The target was human ferredoxin-fold anticodon-binding domain-containing protein 1 (FDXACB1).

Target sequence: LYPPCYVHDVSFWIDQKKGFDELEFHTVARAVSQDTIISIQFLSRFQHPKTQQVSLCYRLTYQTCDKALTQQQVASMQSQFRKEIQQHLYVIPR

Starting nanobody, numbered sequentially along the chain: QVQLQESGGGLVQPGGSLRLSCAASGFTFSSYAMYWVRQAPEKGLEWVSRISSSGSTIYYKDSVKGRFTVSRDNAKNTLYLQMNSLKPEDAAQYYCARDTYTYTYEGSVRTATWTFQYRGQGTQVTVSS

Predicted complex (target, then binder):
């Protein structure tokens, strides 16, 4: 049997004037999850037709080889990740 | 060509300290985030610490937090790791690595995979009583 995978999406509004640093986004994900996030997929870009605000959506896959993850551990990592990207990347979660 | 050379490893007793250095050349060091990674017997590469290109953002693996301090000197193209309160489980070959992701695309979806392809030869840290 393969170790379980957990998949969580994150969506957020970006600050178009400051820009979005995707490399830092990946770095934050890696650091907060302690290498548990094994892939990050960019899913979509949405521009609100009235406000022109831009949101991005990414999918994070959590898995390890050396110990089992629980859904609670993954949820905690996802919650911390959402908090960290607000601080470091100036995004607003959706 | 990217060149990274680690130094400062050695044998210490539990509770001891070591300071690792990594000399970088062949790329604009100040433009890249850098990692310390380690490889112990029977394990793959394990991330230890990350420092942003400017040095303003720093992350540590939970197992070393509070004991290890990463720093960089962009004028000297050098990365450092101060290791205090060393434990037997810290024994490993330590590498500095440039932060790199490989992207693949499937339609409008892109997937990033993190790699440590740019790393030095490593420096051995041994902790024994």
């Amino acid at each position: 049997l393969y170790p379980p995978c957990y998949v969580h999406d994150v969506s957020f509004w970006i600050d178009q004037k400051k820009g979005f640093d995707e490399l830092e986004f990946h770095t934050v994900a890696r650091a907060v999850s302690q290498d548990t996030i094994i892939s990050i997929q960019f899913l979509s870009r949405f521009q609100h037709p009235k406000t022109q605000q831009v949101s991005l959506c990414y999918r994070l896959t959590y898995q390890t080889c050396d110990k089992a993850l629980t859904q609670q551990q993954v949820a905690s990592m996802q919650s911390q990740f959402r908090k960290e990207i607000q601080q470091h990347l100036y995004v607003i979660p959706r | 060509q990217v060149q990274l050379q680690e130094s400062g490893g050695g044998l210490v007793q539990p509770g001891g300290s070591l300071r690792l250095s990594c000399a970088a050349s062949g790329f604009t060091f100040s433009s890249y985030a850098m990692y310390w990674v380690r490889q112990a017997p029977e394990k793959g590469l394990e991330w230890v610490s990350r420092i942003s290109s400017s040095g303003s953002t720093i992350y540590y693996k939970d197992s070393v937090k509070g004991r290890f301090t990463v720093s960089r000197d962009n004028a000297k193209n050098t990365l450092y790791l101060q290791m205090n309160s060393l434990k037997p489980e810290d024994a490993a070959q330590y590498y500095c690595a440039r932060d790199t992701y490989t992207y693949t695309y499937e339609g409008s979806v892109r997937t990033a995979t993190w790699t440590f392809q740019y790393r030095g030869q490593g420096t051995q840290v041994t902790v024994s009583s």

Every structure and every verdict on binding here came from prediction, not measurement.

## Round 1: CDR2 and CDR3 together

The nanobody carrying p.Arg50Thr/p.Tyr105Val/p.Thr115Tyr ranked as poorly as the starting design, which remained the current lead. Neither could be placed reliably on the target, so there were no contacts to compare.

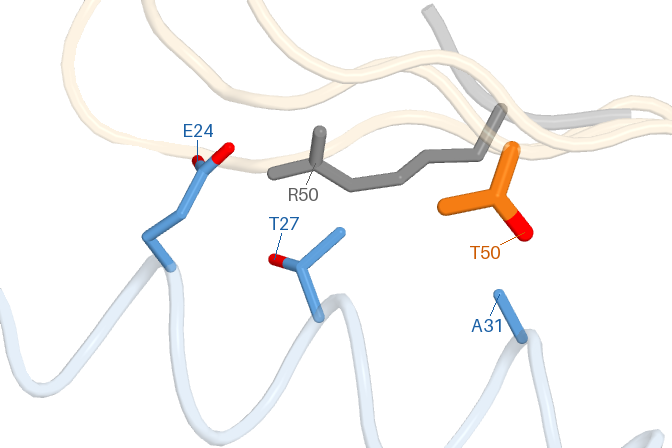
The p.Arg50Thr site is shown with the old side chain in gray, the new one in orange, and target Glu24, Thr27 and Ala31 in blue. The close-ups each come from a single predicted structure, whose polar contacts are dashed; the text goes by what most predictions agree on, which may be fewer bonds.

## Round 2: A framework charge reversal

With p.Arg50Thr/p.Lys61Glu/p.Thr115Ser, computed binding stayed just as poor. The binder's position was again uncertain, and the mutations were dropped.

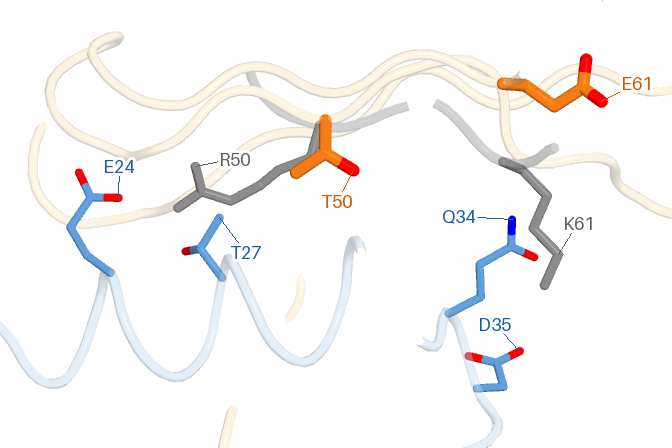
Mutations p.Arg50Thr/p.Lys61Glu appear with target Glu24, Thr27, Gln34 and Asp35.

## Round 3: Position 50 alone

On its own, p.Arg50Thr ranked far higher and became the current lead. The nanobody now adopted a credible pose, with Thr50 in CDR2 just grazing target Thr27. So light a contact suggests that the benefit came from removing arginine, whose long, charged side chain may not have fitted against the target helix. The earlier rounds had included the same mutation, so its companions there evidently cancelled the gain.

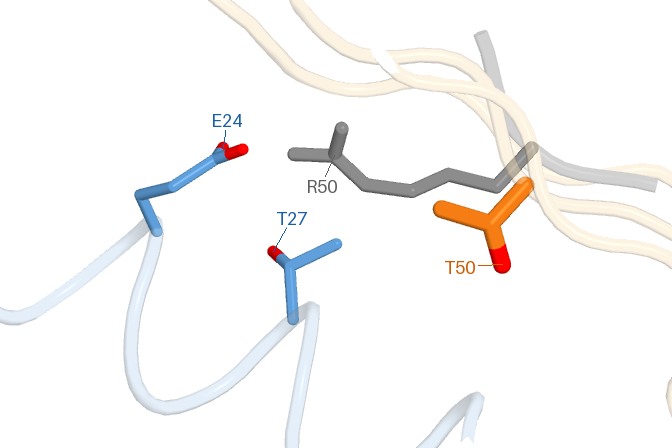
The p.Arg50Thr mutation is drawn beside target Glu24 and Thr27.

## Round 4: Small polar residues

The calculation was largely indifferent to p.Ser52Asn/p.Ser54Gly/p.Thr115Ser, and the set was not kept. In CDR2, Ser52 had only brushed target Glu24, whereas the longer Asn52 hydrogen-bonded to it. Binder positions 54 and 115 made no lasting contact before or after. A new hydrogen bond can bring little, since both partners give up bonds to water.

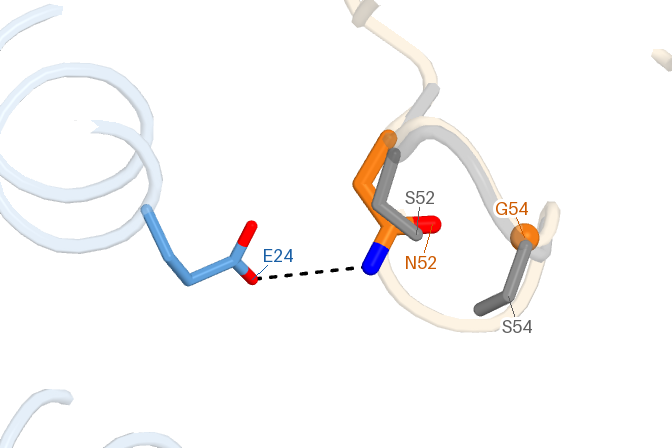
Target Glu24 is shown with p.Ser52Asn/p.Ser54Gly.

## Round 5: Acid to amide in CDR3

Computed binding fell sharply with p.Asp99Gln, which was discarded. Binder Asp99 had formed a salt bridge with target Arg30. The neutral Gln99 instead lay against target Leu23 and hydrogen-bonded to its backbone.

Contacts shifted elsewhere too: binder Tyr35 and Phe116 engaged target Arg30, while binder Tyr60 and Asp62 lost their hydrogen bonds to target Gln34. The charge pair probably helped to hold the whole nanobody in register.

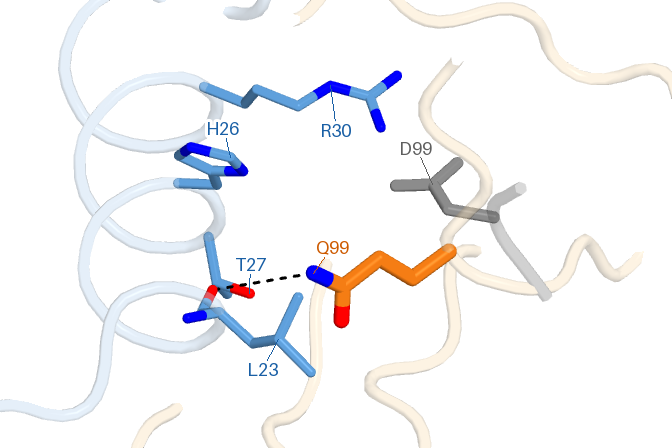
The p.Asp99Gln site is pictured with target Leu23, His26, Thr27 and Arg30.

## Round 6: Leucine at position 50

The p.Thr50Leu variant ranked about level with the current lead, so threonine stayed. Leu50 nestled against target Thr27, Arg30 and Ala31, and binder Ser52 and Ser54 gained hydrogen bonds to target Glu24. However, binder Trp47, Tyr59 and Tyr60 lost contacts with target Ala31, Val32 and Gln34, respectively. These changes may have offset each other. Position 50 thus accepted either of these uncharged side chains.

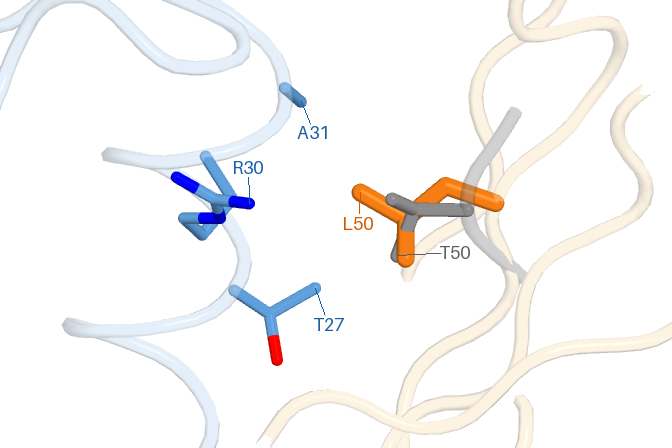
Target Thr27, Arg30 and Ala31 are drawn around p.Thr50Leu.

## Round 7: The base of CDR3

The p.Arg98Thr variant was expected to be a stronger binder and became the current lead. Neither residue at position 98 kept up any contact with the target, so the effect was presumably indirect, perhaps through the set of the loop. Binder Ser52 and Ser54 gained hydrogen bonds to target Glu24, while binder Trp47 came away from target Ala31, Gln34 and Asp35. A similar trade had been neutral in round 6, so these contacts did not fully explain the gain.

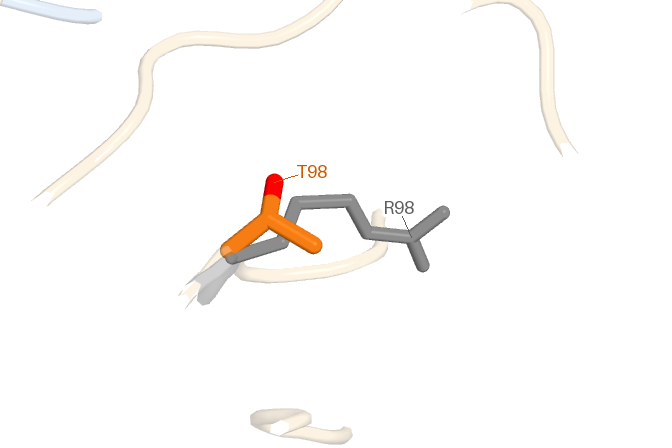
For p.Arg98Thr, the old binder is overlaid on the new pose, with no target residue near enough to draw.

## Round 8: Both ends of CDR3

The combination p.Thr98Arg/p.Thr100Val/p.Thr115Ser/p.Phe116Tyr ranked slightly higher and was carried forward, restoring Arg98. Of the mutated positions, only 116 engaged the target. Phe116 had made no stable contact, but tyrosine, with its added hydroxyl, hydrogen-bonded to target Asp35.

Binder Tyr35 also gained a hydrogen bond and packing with target Arg30, and binder Trp47 returned to target Ala31, while the CDR2 serines released target Glu24. Tyr116 was a plausible contributor, but no variant tested it alone.

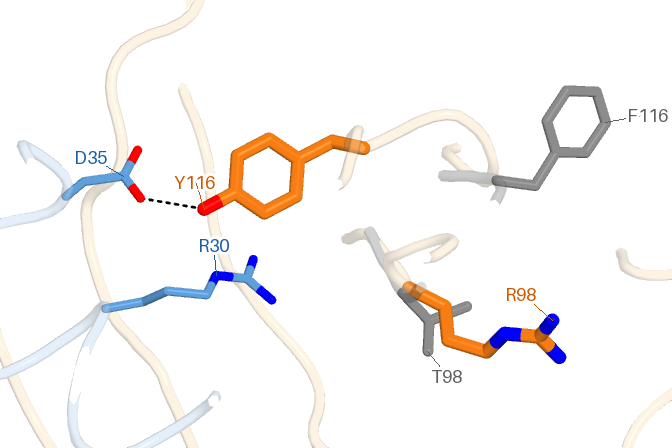
The old binder is overlaid on the new pose to show p.Thr98Arg/p.Phe116Tyr with target Arg30 and Asp35.

## Round 9: A longer side chain at position 112

The calculation disfavored p.Ala112Met, and alanine was retained. Binder Ala112 paired backbone to backbone with Ile40 in a target strand. Met112 kept that hydrogen bond and added packing against target His26, but binder Tyr59 lost its hydrogen bond to target Glu84, as did binder Tyr60 and Asp62 to target Gln34. The extra bulk may have tilted the nanobody, buying a local contact at the expense of distant ones.

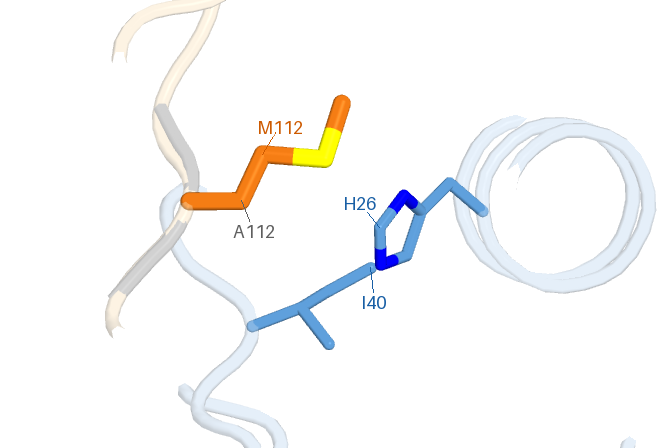
The p.Ala112Met mutation appears alongside target His26 and Ile40.

## Round 10: CDR2 and the adjoining framework

Computed binding hardly moved with p.Ser52Asn/p.Thr57Ile/p.Lys61Ala, leaving the current lead in place. Asn52 hydrogen-bonded to target Glu24 and rested against it. Ile57 gave up threonine's hydrogen bond to target His88 but still touched that residue and reached target Val28. Binder position 61 only skimmed target Gln34 as either lysine or alanine, yet its neighbor Asp62 lost a hydrogen bond to that glutamine.

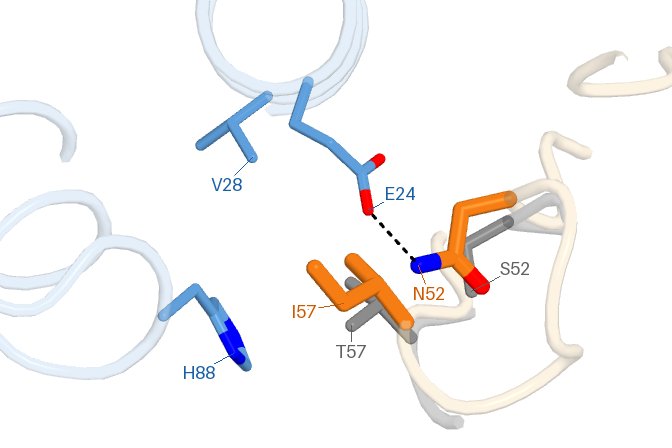
Mutations p.Ser52Asn/p.Thr57Ile are shown with target Glu24, Val28 and His88.

## Round 11: CDR2 with position 100

The ranking was essentially unchanged by p.Ser52Asn/p.Ser54Gly/p.Val100Ile, which was set aside. Asn52 again bonded to target Glu24, and binder Tyr116 gained a hydrogen bond to target Arg30. Binder positions 54 and 100 had no persistent target contact in either form, which may explain their tolerance.

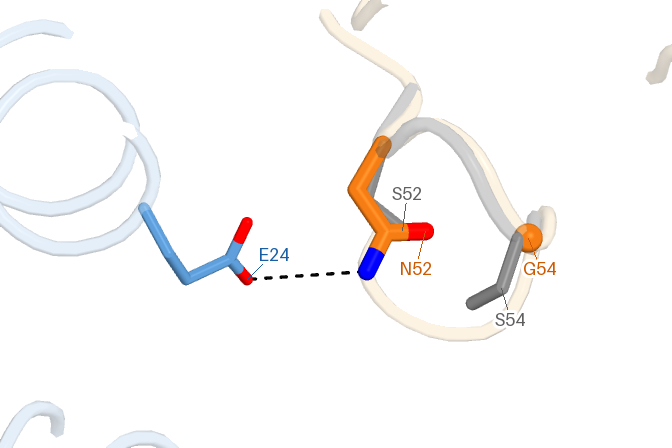
A close-up shows p.Ser52Asn/p.Ser54Gly and target Glu24.

## Round 12: The CDR2 pair alone

Tested by itself, p.Ser52Asn/p.Ser54Gly was neither favored nor disfavored, and was not adopted. Binder Asn52 and Thr57 both hydrogen-bonded to target Glu24, and binder Tyr116 again reached target Arg30. Together with rounds 4 and 11, this suggested that extra polar contacts around Glu24 were not enough to raise computed binding.

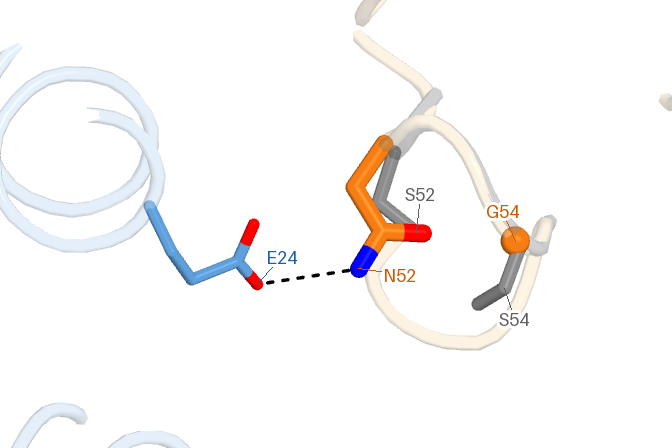
The p.Ser52Asn/p.Ser54Gly pair is drawn with target Glu24.

## Round 13: A positive charge in CDR2

The p.Ser53Arg variant was expected to bind about as well as the current lead, which stood. Ser53 had no regular partner, whereas Arg53 formed a salt bridge with target Asp21. Meanwhile, binder Tyr35 lost its hydrogen bond to target Arg30, and binder Tyr116 switched from target Asp35 to Arg30. The new charge pair may have been offset by these shifts, or been worth little in water.

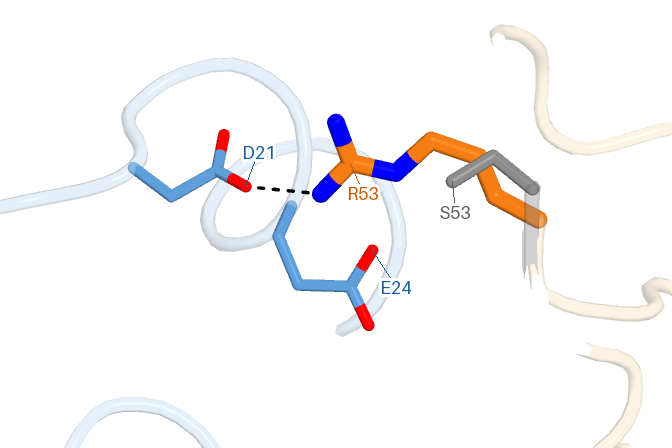
Target Asp21 and Glu24 accompany the view of p.Ser53Arg.

## Round 14: Positions 52 and 57

Computed binding went up slightly with p.Ser52Asn/p.Thr57Ile, making this the current lead. Asn52 replaced serine's glancing contact with a hydrogen bond and packing at target Glu24. Ile57 lay against target Glu24 and His88, its nonpolar surface perhaps making up for threonine's lost hydrogen bond.

The round 10 design differed only by p.Lys61Ala, so that mutation apparently erased this small benefit. Lys61 may help position binder Asp62 against target Gln34, which would also fit the poor showing of the Glu61 variant in round 2.

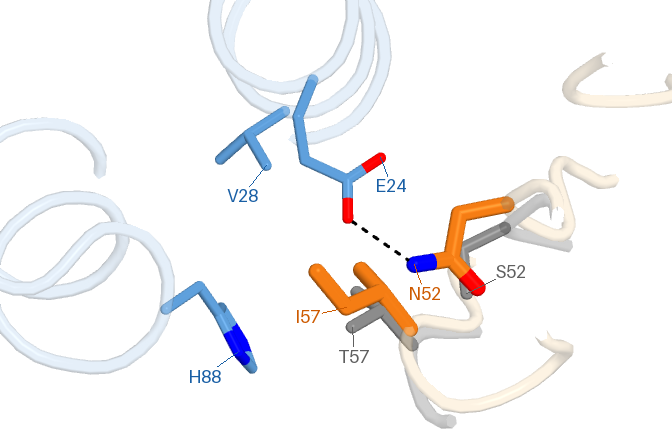
Target Glu24, Val28 and His88 are pictured with p.Ser52Asn/p.Thr57Ile.

## Round 15: Tyrosines in CDR1 and CDR3

The p.Tyr35Asp/p.Tyr103Asn variant ranked far lower and was rejected. Binder Tyr35 had both packed against target Arg30 and hydrogen-bonded to it, and the aspartate replacing it formed a salt bridge instead. Tyr103 had lightly touched target Leu23 and His26, while Asn103 made no consistent contact.

Binder Tyr101 also lost its hydrogen bond to target Arg30, and binder Asp62 lost one to target Gln34. With binder Asp99 already pairing with Arg30, another acid may have been a poor exchange for an aromatic ring, although the effects of the two mutations were not separated.

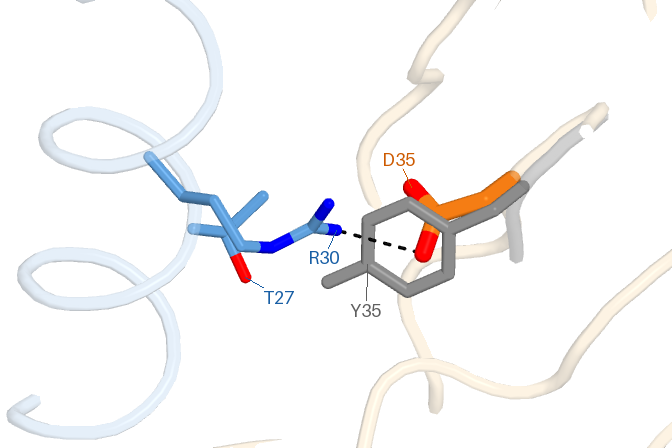
The p.Tyr35Asp site is shown with target Thr27 and Arg30.

## The resulting design

The round 14 design was the best overall, ranking far above the start with a confidently predicted interface. It carried p.Arg50Thr/p.Ser52Asn/p.Thr57Ile/p.Thr100Val/p.Thr115Ser/p.Phe116Tyr.

Final sequence: QVQLQESGGGLVQPGGSLRLSCAASGFTFSSYAMYWVRQAPEKGLEWVSTINSSGSIIYYKDSVKGRFTVSRDNAKNTLYLQMNSLKPEDAAQYYCARDVYTYTYEGSVRTATWSYQYRGQGTQVTVSS

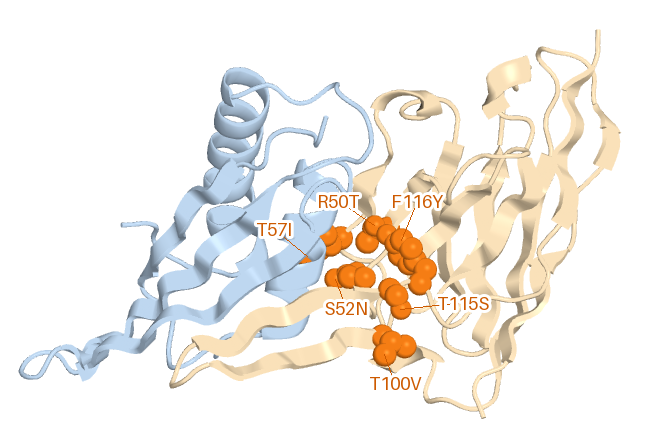
The whole final complex shows the target in pale blue, the binder in pale orange, and side chains that differ from the start as orange spheres.

## What the predictions favored

Above all, the predictions favored an uncharged residue such as threonine or leucine at binder position 50, facing the target helix around Thr27. For target Arg30, they favored an acid at binder position 99, accompanied by the aromatic Tyr35, Tyr101 and Trp114.

Further along CDR3, Arg110 and Ala112 paired with the backbone of target Phe42 and Ile40, and a small side chain was preferred at 112. Binder Trp47, Tyr59, Tyr60 and Asp62 covered the target patch around Ala31 and Gln34 with aromatic packing and hydrogen bonds. Smaller computed gains came with Asn52 and a nonpolar Ile57 near target Glu24 and His88, and with the set that placed Tyr116 by target Asp35.

The calculations argued against arginine at binder position 50, glutamine at 99, methionine at 112, replacing Tyr35 and Tyr103 together with small polar residues and, more tentatively, removing Lys61. Every variant that ranked lower gained some contacts while losing hydrogen bonding to target Gln34, so a new contact is best weighed against what it displaces across the interface.